The target is a helix-turn-helix transcriptional regulator from Mammaliicoccus. Its site spans helices near both ends of the chain and the loops between them, mixing hydrophobic patches with charged residues.

Target sequence: MPNKDLATKLRYFRKAKKLTQKDVADHLNITPQAYQRYESQTNTNEPNLENLKKLSVLFDINLGELINEKENTNSIEDTEVLMFSDKEGWDELSEDRKKEIMRELSDLADFYIEKDKKAKGDQ

Starting design, a 91-residue helical minibinder: SLSAEELLRIYAKRGKSPVFEIFAYHLAYKYAKREGFPSPYIAVYAQRDALKAYRKKPSAYGEVIEEKREISPEVGEMLEANQRIFKRIAQ

In silico complex, binder last:
Amino acid sequence: MPNKDLATKLRYFRKAKKLTQKDVADHLNITPQAYQRYESQTNTNEPNLENLKKLSVLFDINLGELINEKENTNSIEDTEVLMFSDKEGWDELSEDRKKEIMRELSDLADFYIEKDKKAKGDQ
Amino acid sequence: SLSAEELLRIYAKRGKSPVFEIFAYHLAYKYAKREGFPSPYIAVYAQRDALKAYRKKPSAYGEVIEEKREISPEVGEMLEANQRIFKRIAQ
Repeated sequence: MPNKDLATKLRYFRKAKKLTQKDVADHLNITPQAYQRYESQTNTNEPNLENLKKLSVLFDINLGELINEKENTNSIEDTEVLMFSDKEGWDELSEDRKKEIMRELSDLADFYIEKDKKAKGDQ
Repeated sequence: SLSAEELLRIYAKRGKSPVFEIFAYHLAYKYAKREGFPSPYIAVYAQRDALKAYRKKPSAYGEVIEEKREISPEVGEMLEANQRIFKRIAQ
């Protein structure tokens, strides 16, 4: 069964780093053709864990984003979001306060997304 | 204390804080889920890149919008929508 999600992620993140398929293949020590197959929507072979780790470092993303195992339906896990954050002042907050802020920010995000769509006339 | 909304307004004017960054990532994730992106984390990491550029030079946010639009029009649209939201909150 093809892993279309992984193929899409690899292509996006490679282009975001302005790398060619050959550049990535060289980093993994595989042929460009072997790497190109990982980016194919019909590919059924996945990179092994060692190569997924190398890719996560090369693309500057967390390995979990490539493995795709911890999907919440409607929200980001608090720990995953905080991995991106400048944590200045955050670690000084109580756990209850952090949870409250996260919930309120999620609700505010829903509100502003909907408000922006209405302001644009919902094209 | 201050509510999350009050904290967001304070930090949006400053352009950097954990609260603002977390809000921005929620915006990106939710936008991507609602619009049917192949992976919502593509949107989250694109938003991270835009915020990193903004911290170095505020005008660079727009440059990242166009850069991401070349890769994926949907990601460019998402960043543009979020930029409008940030401007609304900062007022």

All structures and outcomes here are computed predictions, with nothing measured at the bench. Every mutation is in the binder, and each trial is made on, and compared with, the best design so far.

## Trial 1: p.Pro18Ser and p.Lys33Met

Both mutations fall in binder helix 2, where Pro18 rests against target Glu88 and Trp90, and Lys33 hydrogen-bonds to the backbone of target Thr73. The pair ranks better and is carried forward. Ser18 bonds to the backbone of target Asp86 and contacts Lys87, while Met33 only grazes target Lys70. A small polar residue may suit the loop facing position 18, though neither mutation is tested alone.

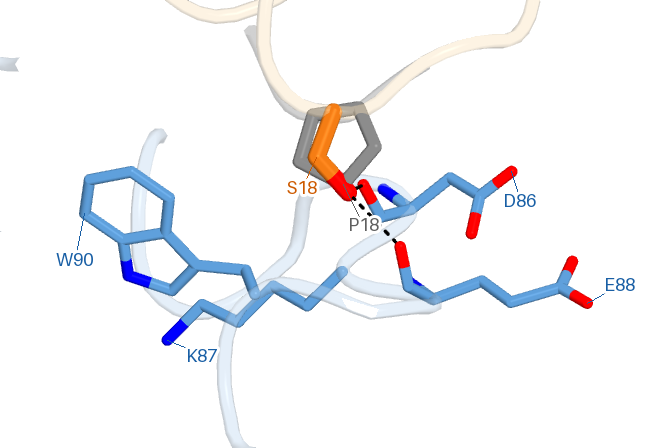
p.Pro18Ser, with the old side chain gray, the new one orange, and target Asp86, Lys87, Glu88 and Trp90 blue. Dashes in these pictures mark polar contacts in a single prediction; the discussion ignores those that don't recur across predictions.

## Trial 2: p.Arg48Gln

Binder Arg48, in helix 3, holds target Asp60 through a salt bridge and a hydrogen bond to its backbone. With glutamine, predicted affinity falls sharply. Gln48 lies against target Met83 instead, probably because a shorter, neutral side chain cannot replace the charge pairing.

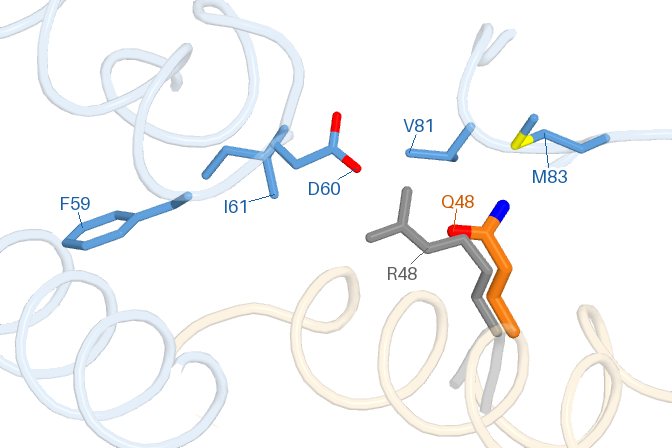
p.Arg48Gln beside target Asp60, Ile61 and Met83.

## Trial 3: p.Val19Leu and p.His26Leu

In binder helix 2, Val19 touches target Leu105, and His26 sits among target Ile76, Met102 and Ser106. The ranking is about level, so neither mutation is kept. Leu19 still meets target Leu105, and Leu26 trades target Ser106 for Leu105. Both changes could be neutral, or their effects could cancel.

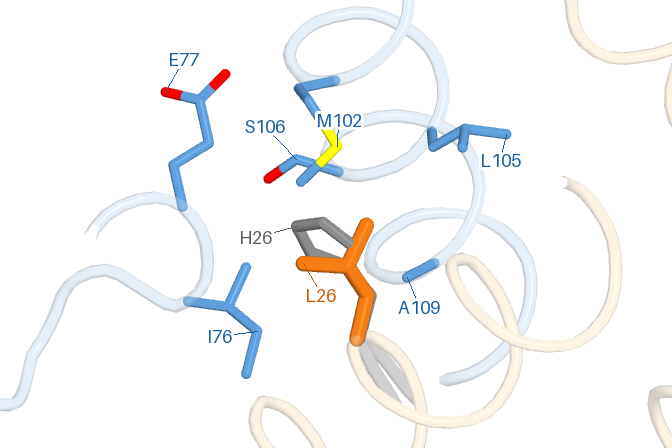
p.His26Leu among target Ile76, Met102, Leu105 and Ser106.

## Trial 4: p.Glu5His

Glu5, in binder helix 1, leans on target Leu108. Predicted affinity holds steady with histidine, which is not adopted. His5 keeps that contact and adds a hydrogen bond to target Tyr112, apparently for little net benefit.

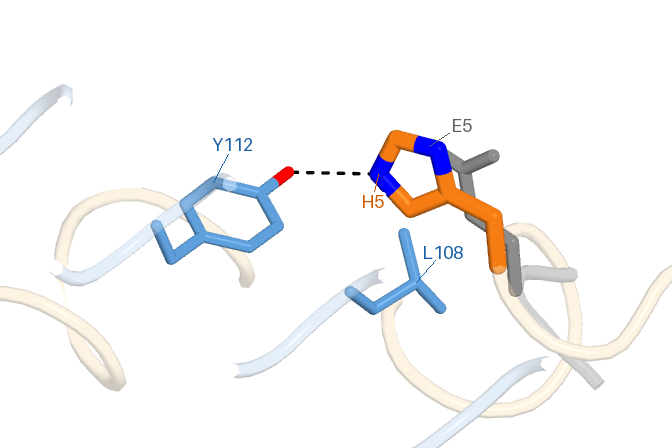
p.Glu5His with target Leu108 and Tyr112.

## Trial 5: p.Glu67Val

Binder Glu67 forms a salt bridge from helix 4 to target Lys18. The valine variant comes out far behind in the prediction. Val67 finds no stable partner, the binder shifts on the target, and contacts with target Val81 and Leu82 disappear. The charge pair may help set the binder's position.

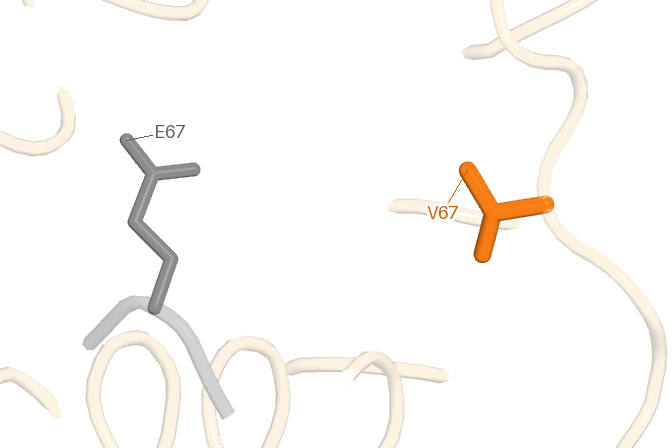
p.Glu67Val, with the old binder overlaid on the new pose and no target residue near enough to draw.

## Trial 6: p.Glu5Arg and p.Tyr45Glu

Binder Glu5 touches target Leu108. Tyr45, in binder helix 3, nestles against target Phe13, Ile61, Glu65 and Val81, hydrogen-bonding to Glu65 and the Asn62 backbone. Together the mutations rank far worse. Arg5 retains its contact, but Glu45 merely brushes target Phe13, and binder Arg48 loses its bond to the target Asp60 backbone. Replacing an aromatic ring with an acid near target Glu65 is the likelier cause, although it is not isolated.

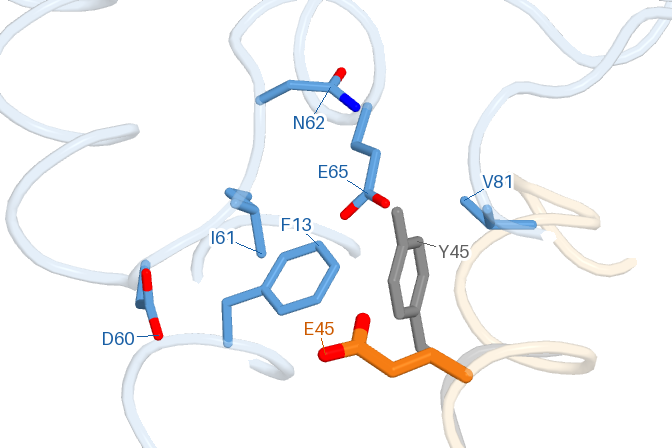
p.Tyr45Glu among target Phe13, Ile61, Asn62 and Glu65.

## Trial 7: p.Ala4Gly

Ala4, in binder helix 1, contacts target Glu104 and Leu105 and bonds to Glu104 through its own backbone. Glycine ranks about the same, and alanine stays. The backbone bond survives, suggesting that the methyl group contributes little here.

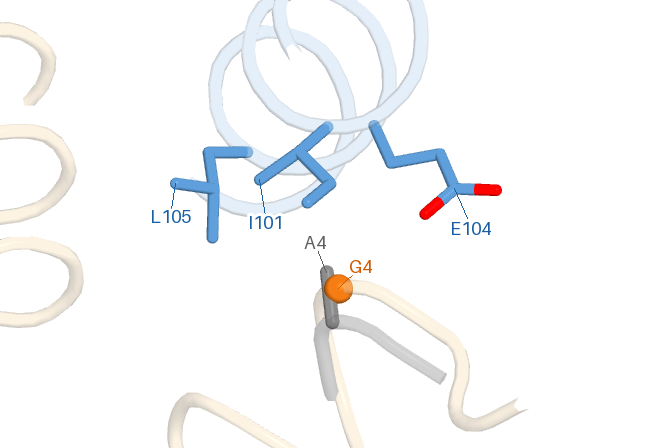
p.Ala4Gly near target Ile101, Glu104 and Leu105.

## Trial 8: p.Phe37Leu

Phe37, in a binder loop, makes a backbone hydrogen bond to target Lys70. The prediction is essentially unchanged, and the mutation is left out. Leu37 makes the same bond, which presumably has no need of an aromatic side chain.

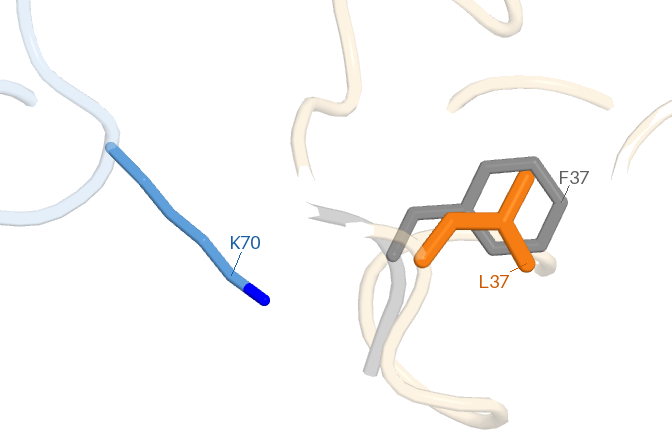
p.Phe37Leu next to target Lys70.

## Trial 9: p.Leu8Met and p.Ile22Ala

Leu8, in binder helix 1, scarcely reaches target Leu108, whereas Ile22, in helix 2, presses against target Leu82, Trp90, Met102 and Leu105. Predicted affinity rises, and both mutations join the best design so far. Met8 remains marginal, and Ala22 meets target Phe84. Nearby, binder Lys16, Ser17 and Ser18 gain contacts with target Glu88, Ser85 and Phe84, respectively. A smaller residue at position 22 may let this target loop settle closer, but the gain belongs to the pair.

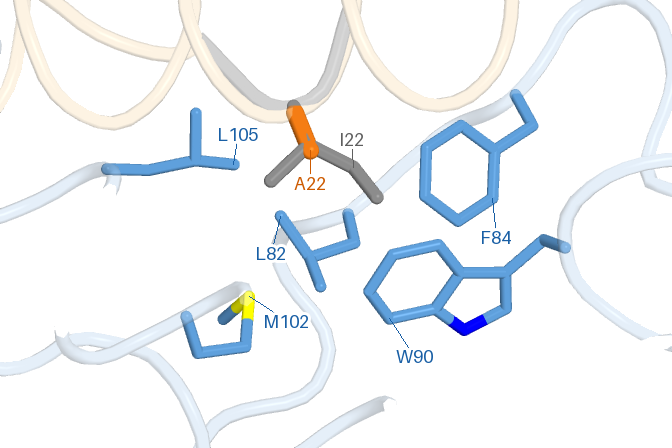
p.Ile22Ala among target Leu82, Phe84, Trp90, Met102 and Leu105.

## Trial 10: p.His26Leu

Binder His26 now contacts target Ile76, Met102, Leu105 and Ser106, and hydrogen-bonds to the Met102 backbone. Leucine on its own ranks worse. It preserves the hydrophobic contacts but loses target Ser106 and the hydrogen bond, so this spot seems to favor a side chain that can both pack and bond.

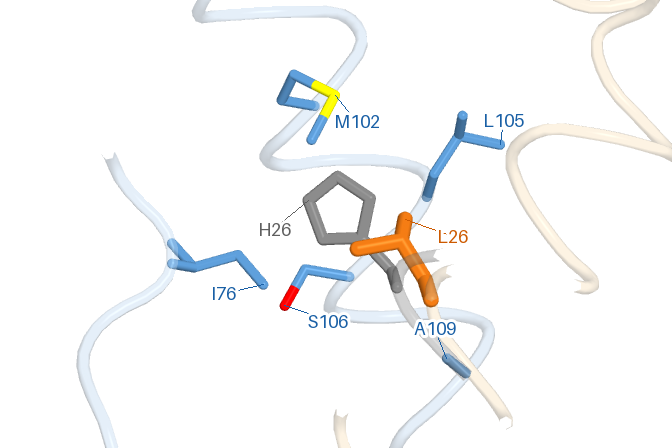
p.His26Leu with target Ile76, Met102, Leu105 and Ser106.

## Trial 11: p.Glu35Lys

Glu35, at the end of binder helix 2, pairs with target Lys117. Reversing the charge leaves predicted affinity about where it was, and glutamate is retained. Lys35 has no lasting target contact, so this salt bridge appears dispensable.

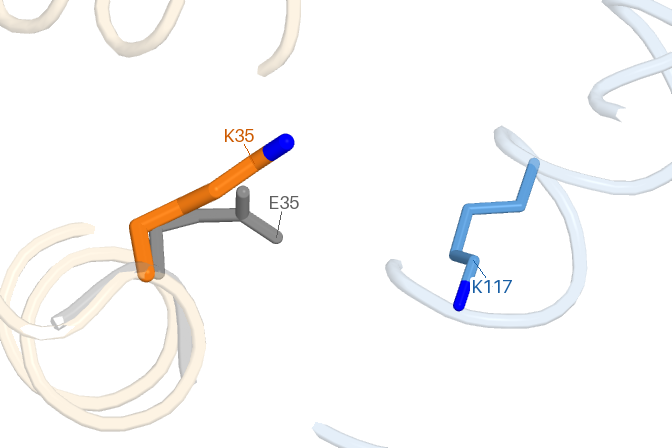
p.Glu35Lys near target Lys117.

## Trial 12: p.Glu21Gln and p.Val44Ile

Glu21, in binder helix 2, lies against target Phe84 and Ser85, bonding to the serine's backbone and side chain. Val44, in binder helix 3, touches target Val81. This variant comes out behind in the prediction. Ile44 keeps its contact, while Gln21 disengages and binder Ser17 also loses its bond to target Ser85. Glutamate may be the better acceptor for that serine, though added bulk at position 44 could contribute.

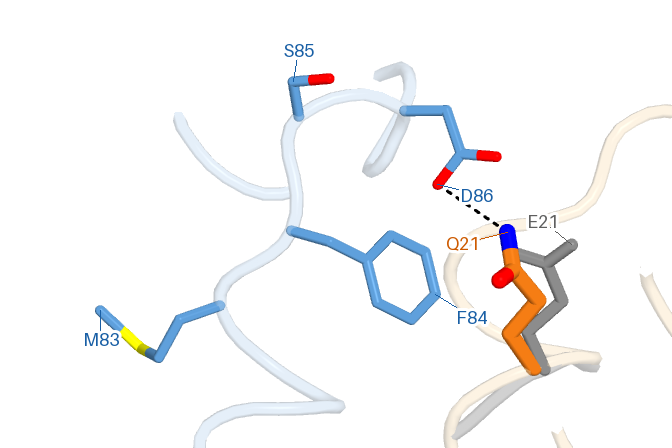
p.Glu21Gln beside target Phe84, Ser85 and Asp86.

## Trial 13: p.Val19Leu

Binder Val19 rests on target Leu105. Leucine comes out ahead in the prediction and is carried forward. Leu19 reaches target Trp90 and Ile101, and binder Ser18 gains a bond to the target Glu88 backbone. The longer side chain may use room opened by p.Ile22Ala. In trial 3, binder Ile22 was still present and p.His26Leu came along, and either could have hidden a benefit.

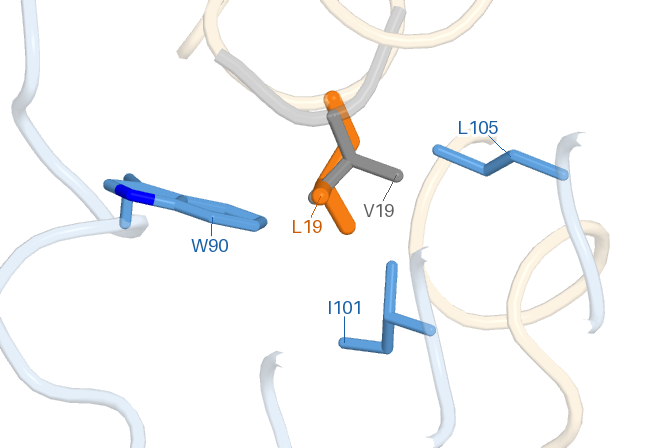
p.Val19Leu with target Trp90, Ile101 and Leu105.

## Trial 14: p.Ser18Pro and p.Glu67Asp

Binder Ser18 touches target Phe84 and Lys87 and bonds to the Glu88 backbone, while binder Glu67 pairs with target Lys18. Predicted affinity falls steeply. Asp67 maintains the salt bridge, Pro18 keeps only target Phe84, and binder helix 1 loses backbone bonds to target Arg97 and Glu104. Proline's inability to donate a hydrogen bond may matter, but the shorter acid could also pull the binder out of place.

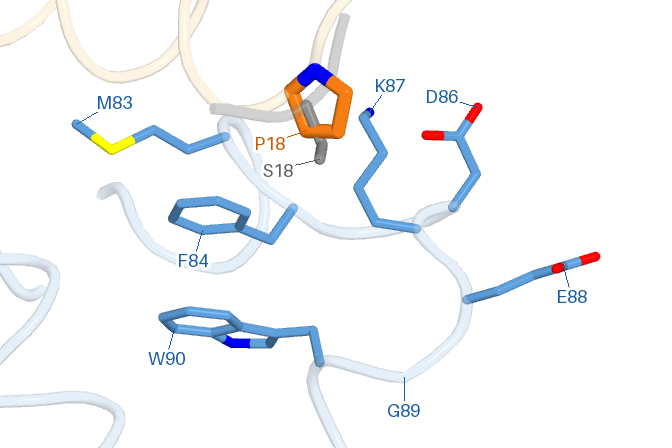
p.Ser18Pro beside target Phe84, Lys87, Glu88 and Trp90.

## Trial 15: p.Tyr29Leu

Tyr29, in binder helix 2, stretches along target Asn74, Ser75 and Ile76 and bonds to the Thr73 backbone. The leucine variant ranks worse. Only the target Ile76 contact remains, probably because leucine lacks the reach and hydroxyl group to engage this largely polar loop.

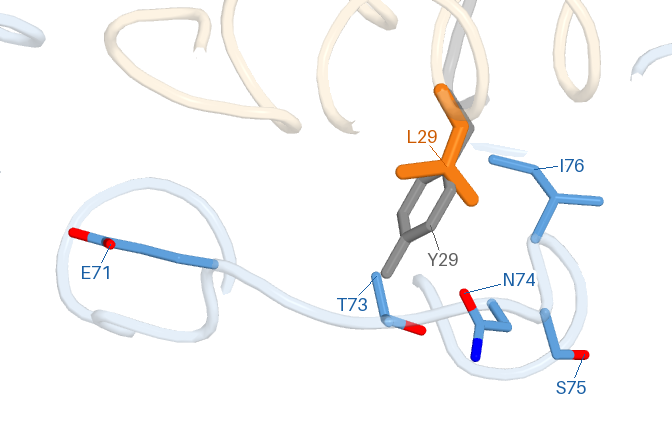
p.Tyr29Leu along target Thr73, Asn74, Ser75 and Ile76.

## Trial 16: p.Phe23Leu and p.Arg84Lys

Phe23, in binder helix 2, covers target Leu105, Leu108 and Ala109. Arg84, in binder helix 5, forms a salt bridge with target Asp116 and lies against Lys120. The prediction puts the pair far behind. Leu23 touches the same residues, but Lys84 loses the bridge while staying near the positive charge of target Lys120. Binder helix 1 also loses backbone bonds to the target. Uncompensated repulsion is a plausible cause, as is thinner packing at position 23.

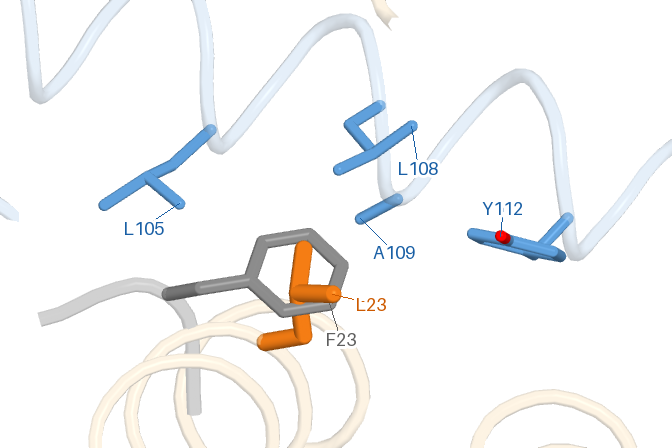
p.Phe23Leu with target Leu105, Leu108, Ala109 and Tyr112.

## Trial 17: p.Ala46Glu

Ala46, in binder helix 3, makes only glancing contact with target Tyr12. Glutamate ranks far worse. Glu46 gains packing and a hydrogen bond with that tyrosine, while binder Ala4 and Tyr11 lose target Ile101 and Gly89, respectively. The local contacts do not explain the drop, though partly burying a charge might.

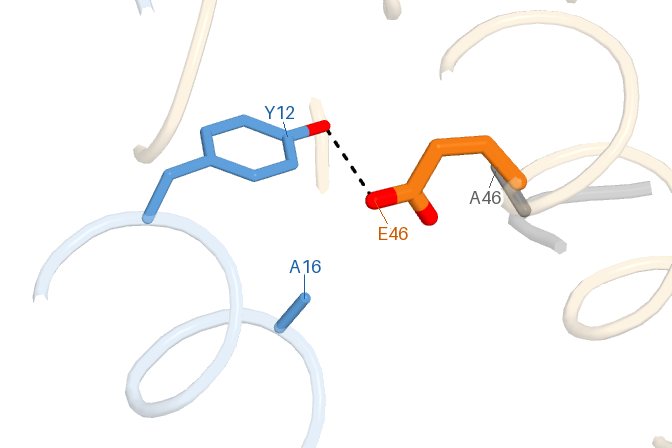
p.Ala46Glu near target Tyr12 and Ala16.

## What the predictions favor

The best design overall comes from trial 13. It carries p.Leu8Met, p.Pro18Ser, p.Val19Leu, p.Ile22Ala and p.Lys33Met, ranks far better than the start, and has a confidently predicted interface.

Final sequence: SLSAEELMRIYAKRGKSSLFEAFAYHLAYKYAMREGFPSPYIAVYAQRDALKAYRKKPSAYGEVIEEKREISPEVGEMLEANQRIFKRIAQ

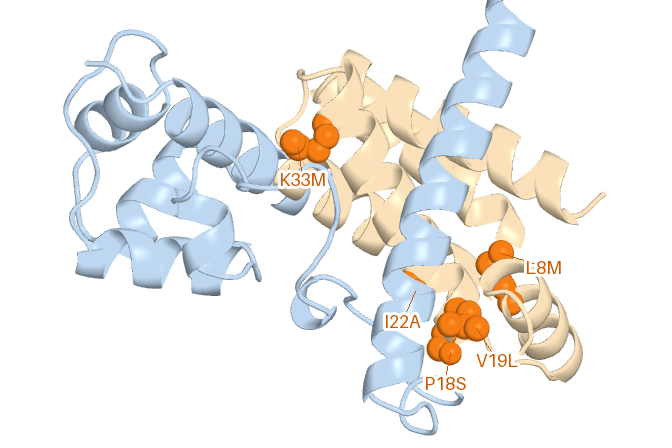
The final complex, with the target pale blue, the binder pale orange and side chains that differ from the start as orange spheres.

Binder helix 2 carries much of the modelled interface. Single mutations favor leucine at 19 against target Trp90 and Ile101, histidine at 26 beside target Met102 and Ser106, and tyrosine at 29 along target Thr73 to Ile76. Paired mutations suggest, less firmly, serine at 18, glutamate at 21 and a small residue at 22 for the target loop around Phe84, plus phenylalanine at 23 over target Leu105 and Leu108.

Elsewhere in the binder, the predictions favor Arg48 opposite target Asp60, Glu67 opposite target Lys18, and small, neutral Ala46 near target Tyr12. Aromatic Tyr45 by target Phe13 and Arg84 by target Asp116 also look useful, again on paired evidence. Binder positions 4, 5, 35 and 37 each tolerate a substitution.

The predictions argue against removing the charges at binder positions 48 and 67, putting an acid at 46, or swapping the hydrogen-bonding rings at 26 and 29 for leucine.